The binder, an antibody Fv, covered a surface of strands and loops on a DUF2158 domain-containing protein from Bradyrhizobium. This surface included a glycine-rich loop, several hydrophobic side chains and the start of an acidic tail. Every statement about binding here came from a prediction, and structures and outcomes alike were computed rather than measured.

Target sequence: MELKAGDIVMLKSGGQPLTVADVKGDDVTCLWMGAEGDLFRETLPLAVLERLEEVDEDEDEDDDDEE

Starting design: VH: EVQLVESGGGLVQPGGSLRLSCAASGFTFSDFSMNWVRQAPGKGLEWVGEIIVFKKYRTTHYAESVKGRFTISRDDSKNSLYLQMNSLKTEDTAVYYCARDGRNWGALLSEADQEDPWGQGTTVTVSS VL: DIVMTQTPLSLSVTPGQPASISCKSSQSVVNLLGYTLLNWVLQKPGQSPQRLIYEVSNRLSGVPDRFSGSGSGTDFTLKISRVEAEDVGVYYCMQDLKGQTFGQGTKLEIK

Predicted structure:
């Protein structure tokens, strides 16, 4: 698994989604917001993270460009 | 009014397949993670799996007992959650519930709802 | 995997008397924000499950205040100060830190 800044990840042990801020080897710096708006930051091992997949919101079922 | 309605249950032979649906209404479906939970006759509740939602991002997780056989999907344009069940076994016989996930992910844009609806359930019977 | 163990599995209570149900998790259920993701769920006879308590001690809307949750670490308790006939059903503790795991359930009956 290759991560980059801006990717969304979760701990394999559970919990909320985190944003990747930086990757240095197997050290992944992650960010998340607390319930009161505080910004939290922690460096986590790559091996304990799962990447979330981005889903495109709109895909045309009809191909109007080919009509 | 928030509602969840499961459908698609029925009788199927071992090794067969079945697809369950969960129709959601009364809330912004695309903002919420969802769970499937089942209950075998006379037994307790057993989590089947989840589809986690965070903005445009999705991930699925499954109980070990169903991993590789069951697939959770959703269609946000139809306000629908699905459970595709393949390679069914007699121990999969249960009432299947869909439930909205009420967890607080720590985001200011998505607060926990104090009402976490469950559907009425749909019955799956796997029998020879 | 996080295992939830409930005791007792069955409880018979005279109306108006208190009831107490214990739940133990095999490991911490605390998220990165410090919230303990321990829930109590009730299934009344012939009904779908309903959540009563989230984050150890917070009652959902419409849950009577005779229900109270408490606990710390891996040990949690649900108490009903005065059991009423409408309280019959099966009570489950449930963690939702990693997926969901339910306890075995505690069947509450009126005697």
């Amino acid at each position: 698994m290759e991560l980059k800044a801006g990717d969304i990840v979760m701990l394999k042990s559970g919990g909320q989604p985190l944003t990747v801020a930086d990757v240095k080897g197997d050290d992944v710096t992650c960010l998340w917001m607390g319930a009161e708006g505080d910004l939290f930051r922690e460096t986590l091992p790559l091996a304990v993270l799962e990447r979330l997949e981005e889903v495109d919101e709109d895909e045309d079922e009809d191909d109007d460009d080919e009509e | 009014e928030v509602q969840l309605v499961e459908s698609g249950g029925g009788l199927v032979q071992p090794g067969g397949s079945l697809r369950l649906s969960c129709a959601a209404s009364g809330f912004t479906f695309s903002d919420f993670s969802m769970n499937w939970v089942r209950q075998a006759p006379g037994k307790g509740l057993e989590w089947v799996g989840e589809i986690i939602v965070f903005k445009k991002y999705r991930t699925t997780h499954y109980a070990e007992s169903v991993k590789g056989r069951f697939t959770i999907s959703r269609d946000d344009s139809k306000n629908s959650l699905y459970l595709q069940m393949n390679s069914l076994k007699t121990e999969d016989t249960a009432v299947y519930y869909c439930a909205r996930d009420g967890r607080n992910w720590g985001a200011l844009l998505s607060e926990a709802d104090q009402e976490d609806p469950w559907g009425q359930g749909t019955t799956v019977t796997v029998s020879s | 995997d996080i295992v939830m163990t409930q005791t007792p599995l069955s409880l018979s209570v005279t109306p108006g008397q208190p009831a107490s149900i214990s739940c133990k998790s095999s490991q911490s259920v605390v998220n990165l924000l410090g919230y303990t993701l321990l829930n109590w769920v009730l299934q009344k006879p012939g009904q779908s499950p309903q959540r009563l308590i989230y984050e150890v001690s917070n009652r959902l809307s419409g849950v009577p205040d005779r229900f109270s949750g408490s606990g710390s670490g891996t040990d949690f308790t649900l108490k009903i100060s005065r059991v009423e006939a409408e309280d019959v059903g099966v009570y489950y503790c449930m963690q939702d830190l990693k997926g969901q795991t339910f306890g075995q359930g505690t069947k509450l009956e009126i005697k």

Binder residues are marked heavy or light and numbered sequentially along each chain.

## Variant 1: heavy 108

With glutamate in place of heavy Leu108, predicted affinity was maintained relative to the starting design. Neither side chain made steady contact with the target, which probably explains why this CDR-H3 position accepted a charge.

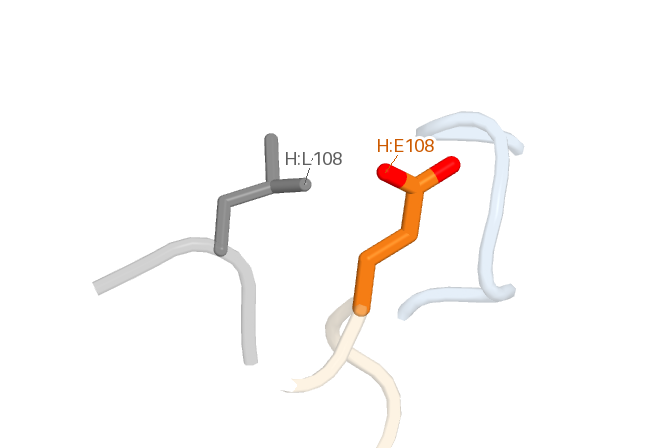
Glutamate (new, orange) in place of heavy Leu108 (old, gray, overlaid), with no target residue (blue in other close-ups) near enough to draw. Only one of the repeated predictions is pictured each time, with dashes for its possible hydrogen bonds; the discussion ignores those that don't recur across predictions.

## Variant 2: heavy 54

The affinity of the variant with leucine in place of heavy Phe54 was estimated to be close to that of the running best. In CDR-H2, phenylalanine lay against target Ile8 and Pro17, whereas the smaller leucine reached only Pro17. A new contact between light Leu33 and target Gln16 may have compensated.

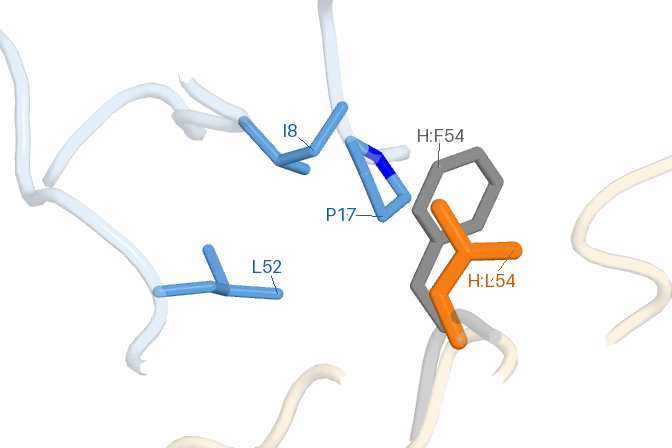
Leucine in place of heavy Phe54, with target Ile8, Pro17 and Leu52.

## Variant 3: light 97

The variant with valine in place of light Leu97 was predicted to bind less avidly than the running best. In CDR-L3, leucine had rested on target Gly14 and shared a backbone hydrogen bond with Gly15. The variant could not be placed reliably on the target, leaving the cause unresolved.

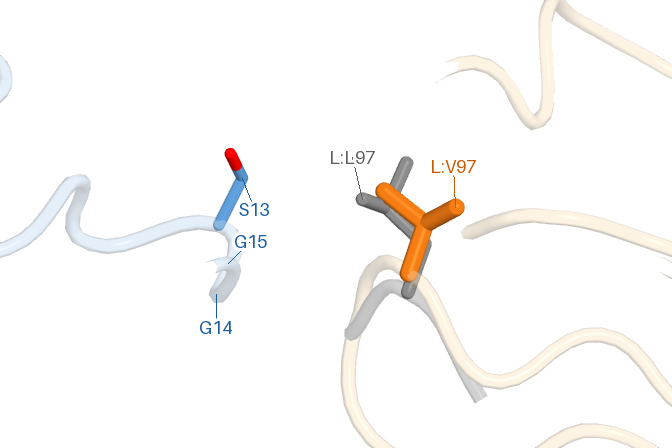
Valine in place of light Leu97, with target Ser13, Gly14 and Gly15.

## Variant 4: heavy 57

Computationally, the binder carrying tryptophan in place of heavy Tyr57 bound favorably compared with the running best, and replaced it. Tryptophan kept this CDR-H2 position's contacts with target Ile8, Leu52 and Glu54 and added Glu53. Its larger ring probably covered the hydrophobic patch and adjoining tail more fully.

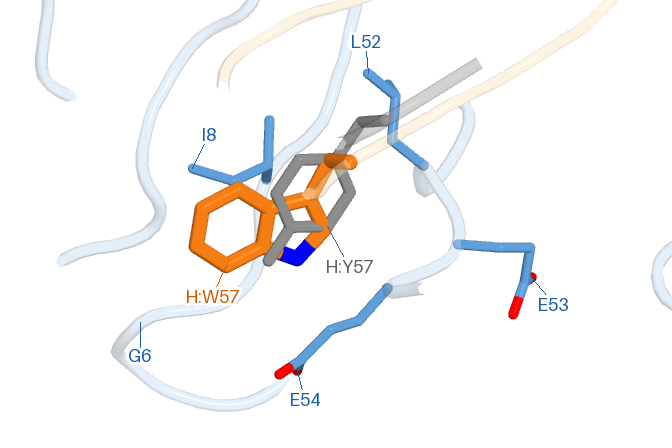
Tryptophan in place of heavy Tyr57, with target Ile8, Leu52, Glu53 and Glu54.

## Variant 5: heavy 57 and 105

With tyrosine in place of heavy Trp57 and phenylalanine in place of heavy Trp105, predicted binding stayed level. Tyrosine gave up target Glu53, while phenylalanine in CDR-H3 kept target Gln16 and Pro17 but lost Gly15. These contacts did not explain why undoing the earlier swap carried no clear cost. The running best kept both tryptophans.

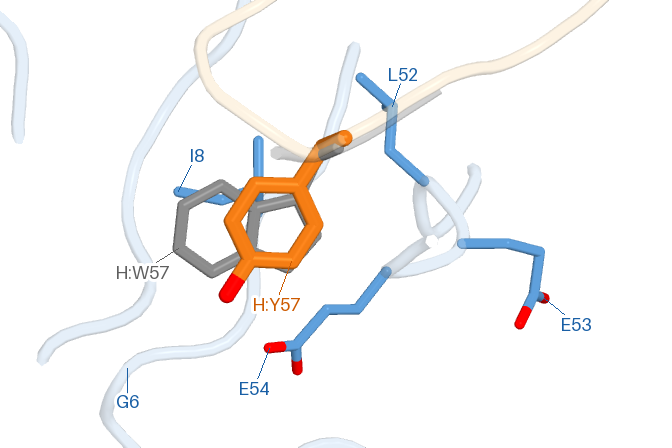
Tyrosine in place of heavy Trp57, with target Ile8, Leu52, Glu53 and Glu54.

## Variant 6: heavy 52

With tyrosine in place of heavy Ile52, predicted affinity decreased. This CDR-H2 isoleucine only grazed target Met10, whereas tyrosine pressed against Met10, Pro17 and Leu52. Despite the added contact, the ring may have been too bulky for this hydrophobic spot, or its hydroxyl too polar.

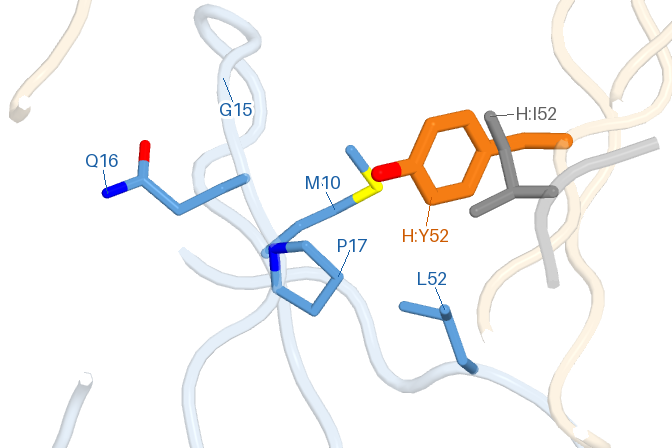
Tyrosine in place of heavy Ile52, with target Met10, Pro17 and Leu52.

## Variant 7: heavy 57 and light 32

With leucine in place of heavy Trp57 and histidine in place of light Leu32, affinity was estimated to be far lower than that of the running best. No dependable model of the complex emerged. The swaps removed the ring over target Ile8 and Leu52 and put a polar group where CDR-L1 had met target Leu11, Gln16, Leu18 and Trp32. Either or both could have been responsible.

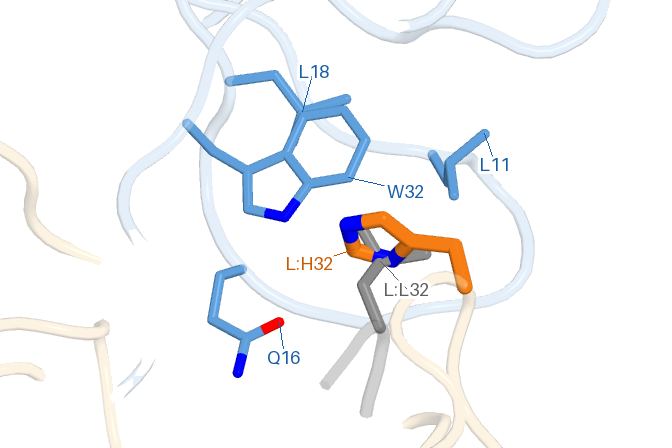
Histidine in place of light Leu32, with target Leu11, Gln16, Leu18 and Trp32.

## Variant 8: heavy 58

The variant with asparagine in place of heavy Arg58 was expected to bind less avidly than the running best. Both CDR-H2 residues shared a backbone hydrogen bond with target Glu53 and touched Val55, but the binder shifted and light Leu32 lost target Gln16. Arginine's positive charge may have suited the acidic tail, although no salt bridge was seen.

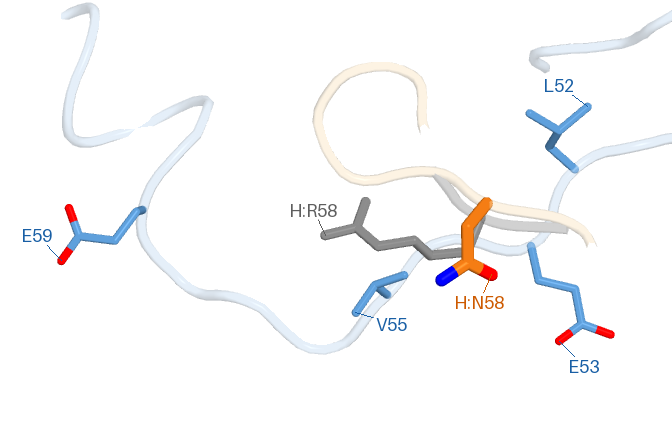
Asparagine in place of heavy Arg58, with target Glu53, Val55 and Glu59.

## Variant 9: light 33

Computationally, the binder carrying tryptophan in place of light Leu33 bound comparably to the running best. This CDR-L1 leucine touched target Gly34. Tryptophan also reached target Gln16 and Ala35 and hydrogen-bonded to the Met33 backbone, but the wider contact brought no evident benefit, and leucine was kept.

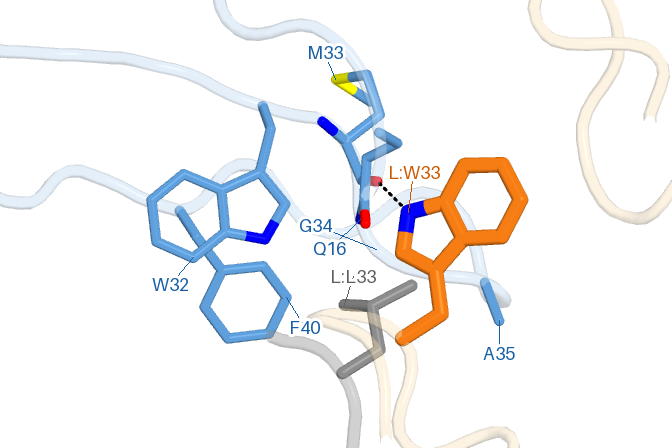
Tryptophan in place of light Leu33, with target Gln16, Met33, Gly34 and Ala35.

## Variant 10: heavy 52

With asparagine in place of heavy Ile52, predicted binding fell sharply. The variant's position on the target was uncertain. Although isoleucine only brushed target Met10, both replacements fared worse, suggesting that a compact nonpolar side chain suited this spot or supported the shape of CDR-H2.

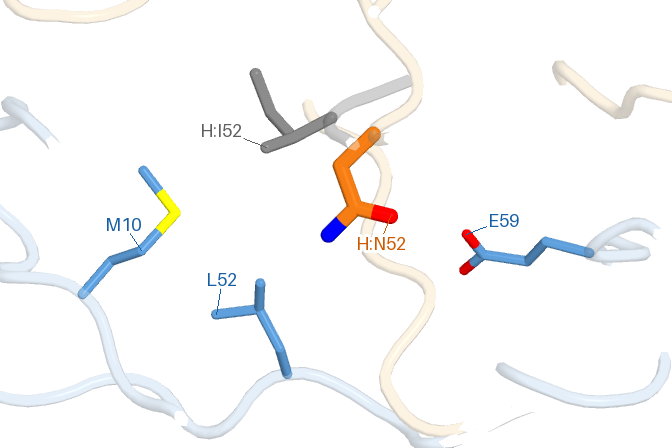
Asparagine in place of heavy Ile52, overlaid on the earlier complex, with target Met10, Leu52 and Glu59.

## Variant 11: light 31

With aspartate in place of light Asn31, predicted affinity was maintained. These similarly sized CDR-L1 residues each made only glancing contact with target Gln16. Light Leu32 lost its contact with that glutamine at no apparent cost, and the running best stayed unchanged.

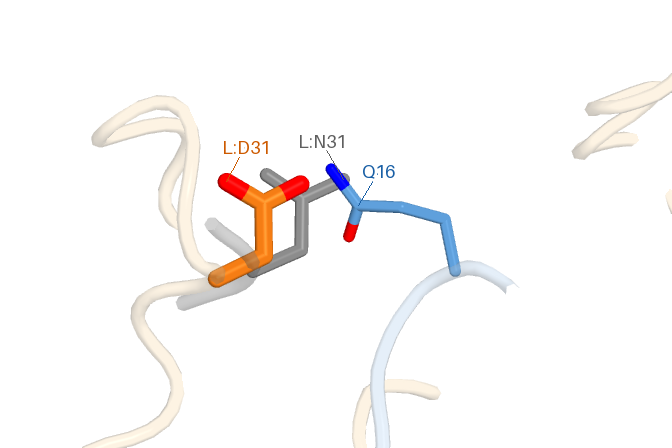
Aspartate in place of light Asn31, with target Gln16.

## Variant 12: light 33

The affinity of the variant with alanine in place of light Leu33 was estimated to be higher than that of the running best, and the swap was carried forward. Alanine still touched target Gly34 and added a backbone-to-backbone hydrogen bond with Ala35. The backbone of light Leu32 gained hydrogen bonds to target Gln16 and Trp32.

The small side chain probably let CDR-L1 settle closer. That appeared to outweigh the packing lost between light Leu32 and target Gln16, and between heavy Trp57 and target Glu53.

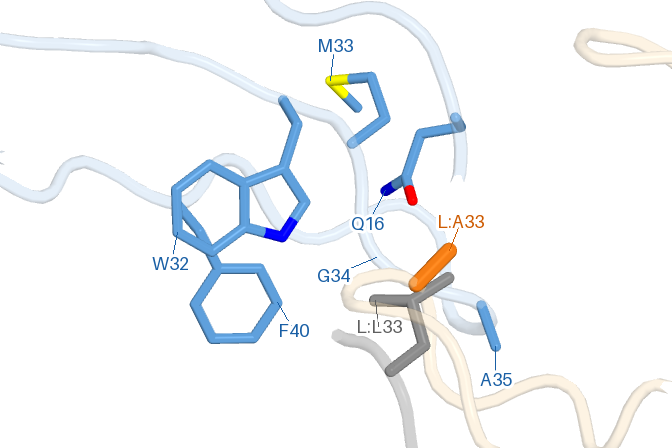
Alanine in place of light Leu33, with target Gln16, Trp32, Gly34 and Ala35.

## Variant 13: heavy 56 and light 32

The variant with asparagine in place of heavy Lys56 and tryptophan in place of light Leu32 was predicted to bind far less avidly than the running best. In CDR-H2, asparagine kept the backbone hydrogen bond with target Val55 but lost lysine's packing and salt bridge with Glu54.

The new tryptophan still met target Leu11, Leu18 and Trp32, but its backbone no longer bonded to Gln16 or Trp32. Light Ala33 also lost target Gly34 and Ala35, although heavy Trp57 regained target Glu53. Lost charge pairing and a crowded CDR-L1 were both plausible causes, and neither was tested alone.

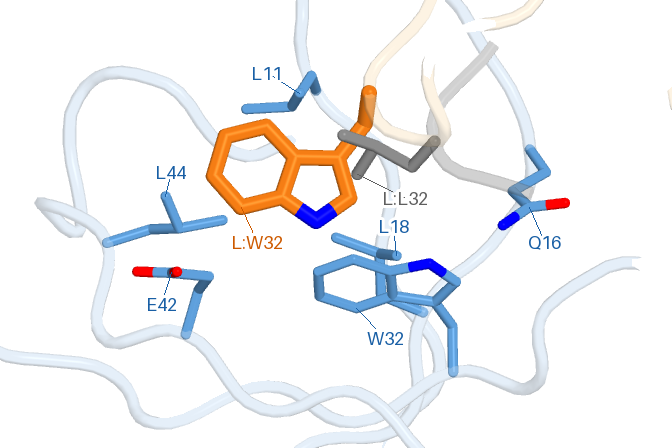
Tryptophan in place of light Leu32, with target Leu11, Gln16, Leu18 and Trp32.

## Variant 14: light 32 and 33

Computationally, the binder carrying glutamine in place of light Leu32 and valine in place of light Ala33 bound comparably to the running best. Glutamine kept its packing against target Leu11 and Trp32 and traded Leu18 for Gly15. Hydrogen bonds to the target backbone at Gly14 and Gln16 replaced those made by leucine's backbone. Valine touched target Gly34 and Phe40 but lost the Ala35 bond. Gains and losses may have balanced, and neither swap was kept.

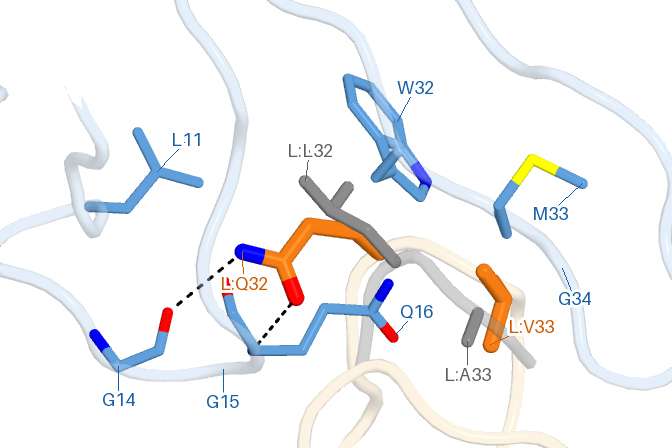
Glutamine and valine in place of light Leu32 and Ala33, with target Leu11, Gly14, Gln16, Trp32 and Gly34.

## Variant 15: light 31 and 37

With aspartate in place of light Asn31 and tyrosine in place of light Leu37, predicted binding rose sharply, giving a new running best. Asparagine had only skimmed target Gly15 and Gln16, and leucine had made no lasting contact. Both new CDR-L1 residues lay against target Gly15 and hydrogen-bonded to the Gln16 backbone. Glycine leaves a loop's backbone accessible, which probably suited these polar groups.

Elsewhere, heavy Ile52 took over target Met10 from heavy His61, and light Leu32 lost target Leu18 and its bond to Gln16. Aspartate alone had been neutral in an earlier background, suggesting that the gain needed tyrosine or the pair.

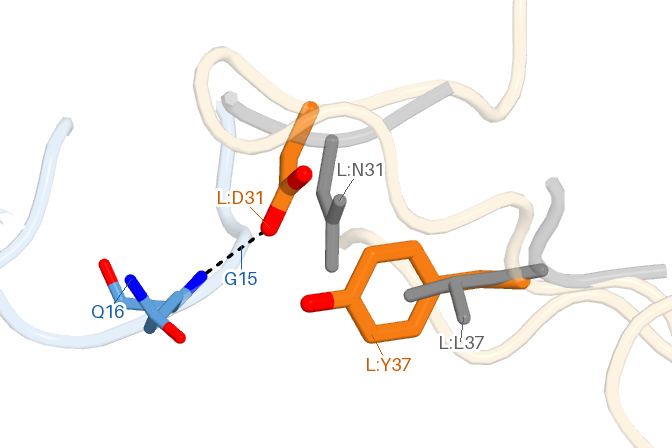
Aspartate and tyrosine in place of light Asn31 and Leu37, with target Gly15 and Gln16.

## Variant 16: light 37

With serine in place of light Tyr37, predicted affinity decreased. Serine, despite its hydroxyl, made no stable contact with the target. Light Asp31 also lost target Gly15 and Gln16, and heavy Ile52 lost target Met10, although light Tyr35 gained a bond to the target Ala35 backbone. The longer tyrosine therefore seemed both to reach the loop and to hold the aspartate against it.

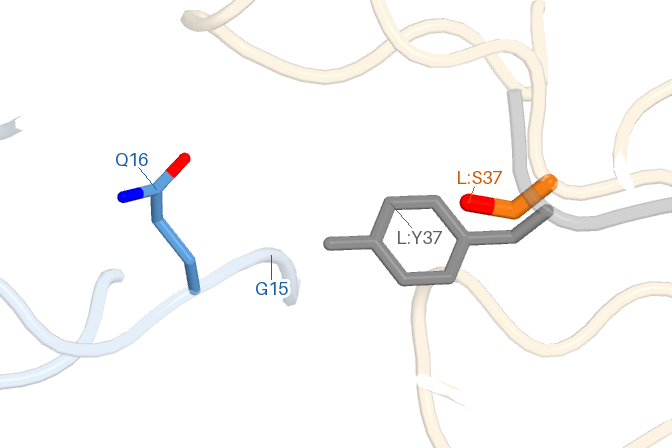
Serine in place of light Tyr37, with target Gly15 and Gln16.

## Variant 17: light 97

The variant with valine in place of light Leu97 was expected to bind about as well as the running best, which stayed unchanged. Valine lost contact with target Gly14 but kept the backbone hydrogen bond with Gly15. The same swap had been unfavorable in the starting design, so the added CDR-L1 contacts on this loop may have made leucine less important.

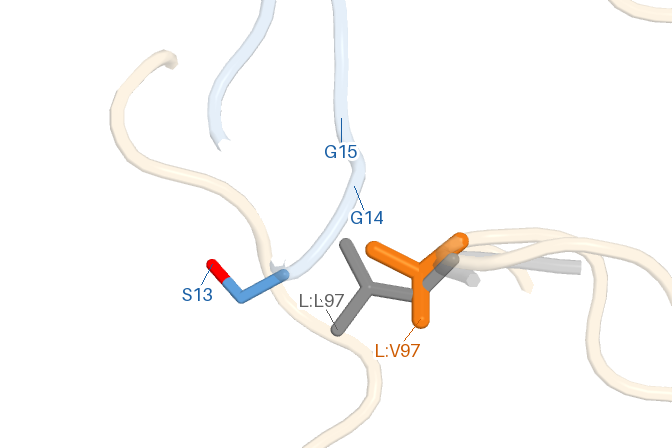
Valine in place of light Leu97, with target Ser13, Gly14 and Gly15.

## Final design and target preferences

Variant 15 was the best overall and was predicted to bind far better than the starting design, with a confidently modelled interface. Its retained swaps gave heavy Trp57 and light Asp31, Ala33 and Tyr37.

Final sequence: VH: EVQLVESGGGLVQPGGSLRLSCAASGFTFSDFSMNWVRQAPGKGLEWVGEIIVFKKWRTTHYAESVKGRFTISRDDSKNSLYLQMNSLKTEDTAVYYCARDGRNWGALLSEADQEDPWGQGTTVTVSS VL: DIVMTQTPLSLSVTPGQPASISCKSSQSVVDLAGYTYLNWVLQKPGQSPQRLIYEVSNRLSGVPDRFSGSGSGTDFTLKISRVEAEDVGVYYCMQDLKGQTFGQGTKLEIK

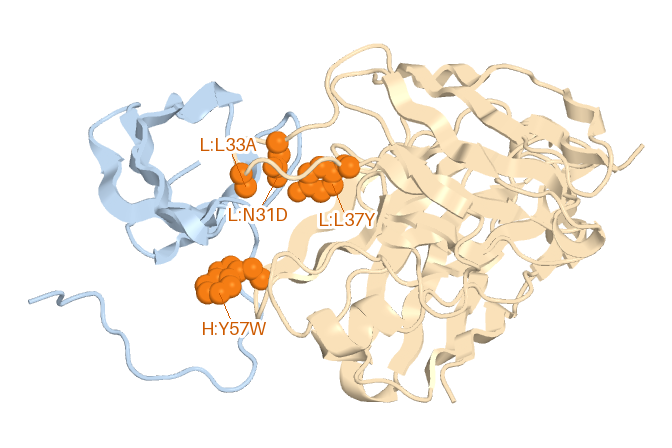
The final complex, with the target pale blue, the binder pale orange and side chains that differ from the start as orange spheres.

On the light chain, the predictions favored hydrogen bonds to the target backbone. Tyr37 and Asp31 engaged target Gly15 and Gln16, and a small Ala33 fitted against target Gly34 and Ala35. Light Leu32 covered target Leu11 and Trp32, while the backbone of light position 97 bonded to target Gly15.

On the heavy chain, they favored a large aromatic at 57 over target Ile8 and Leu52, a compact nonpolar residue at 52 beside target Met10, and probably positive charges at 56 and 58 along the acidic tail. Heavy Phe54 and Trp105 covered target Pro17, and heavy Thr59 and His61, which were never varied, hydrogen-bonded to target Glu50.

The predictions disfavored tyrosine or asparagine at heavy 52, asparagine at heavy 58 and serine at light 37. Histidine or tryptophan at light 32, leucine at heavy 57 and asparagine at heavy 56 also appeared risky, though each was tested only in a pair. Adding bulk to gain contacts did not reliably improve predicted binding.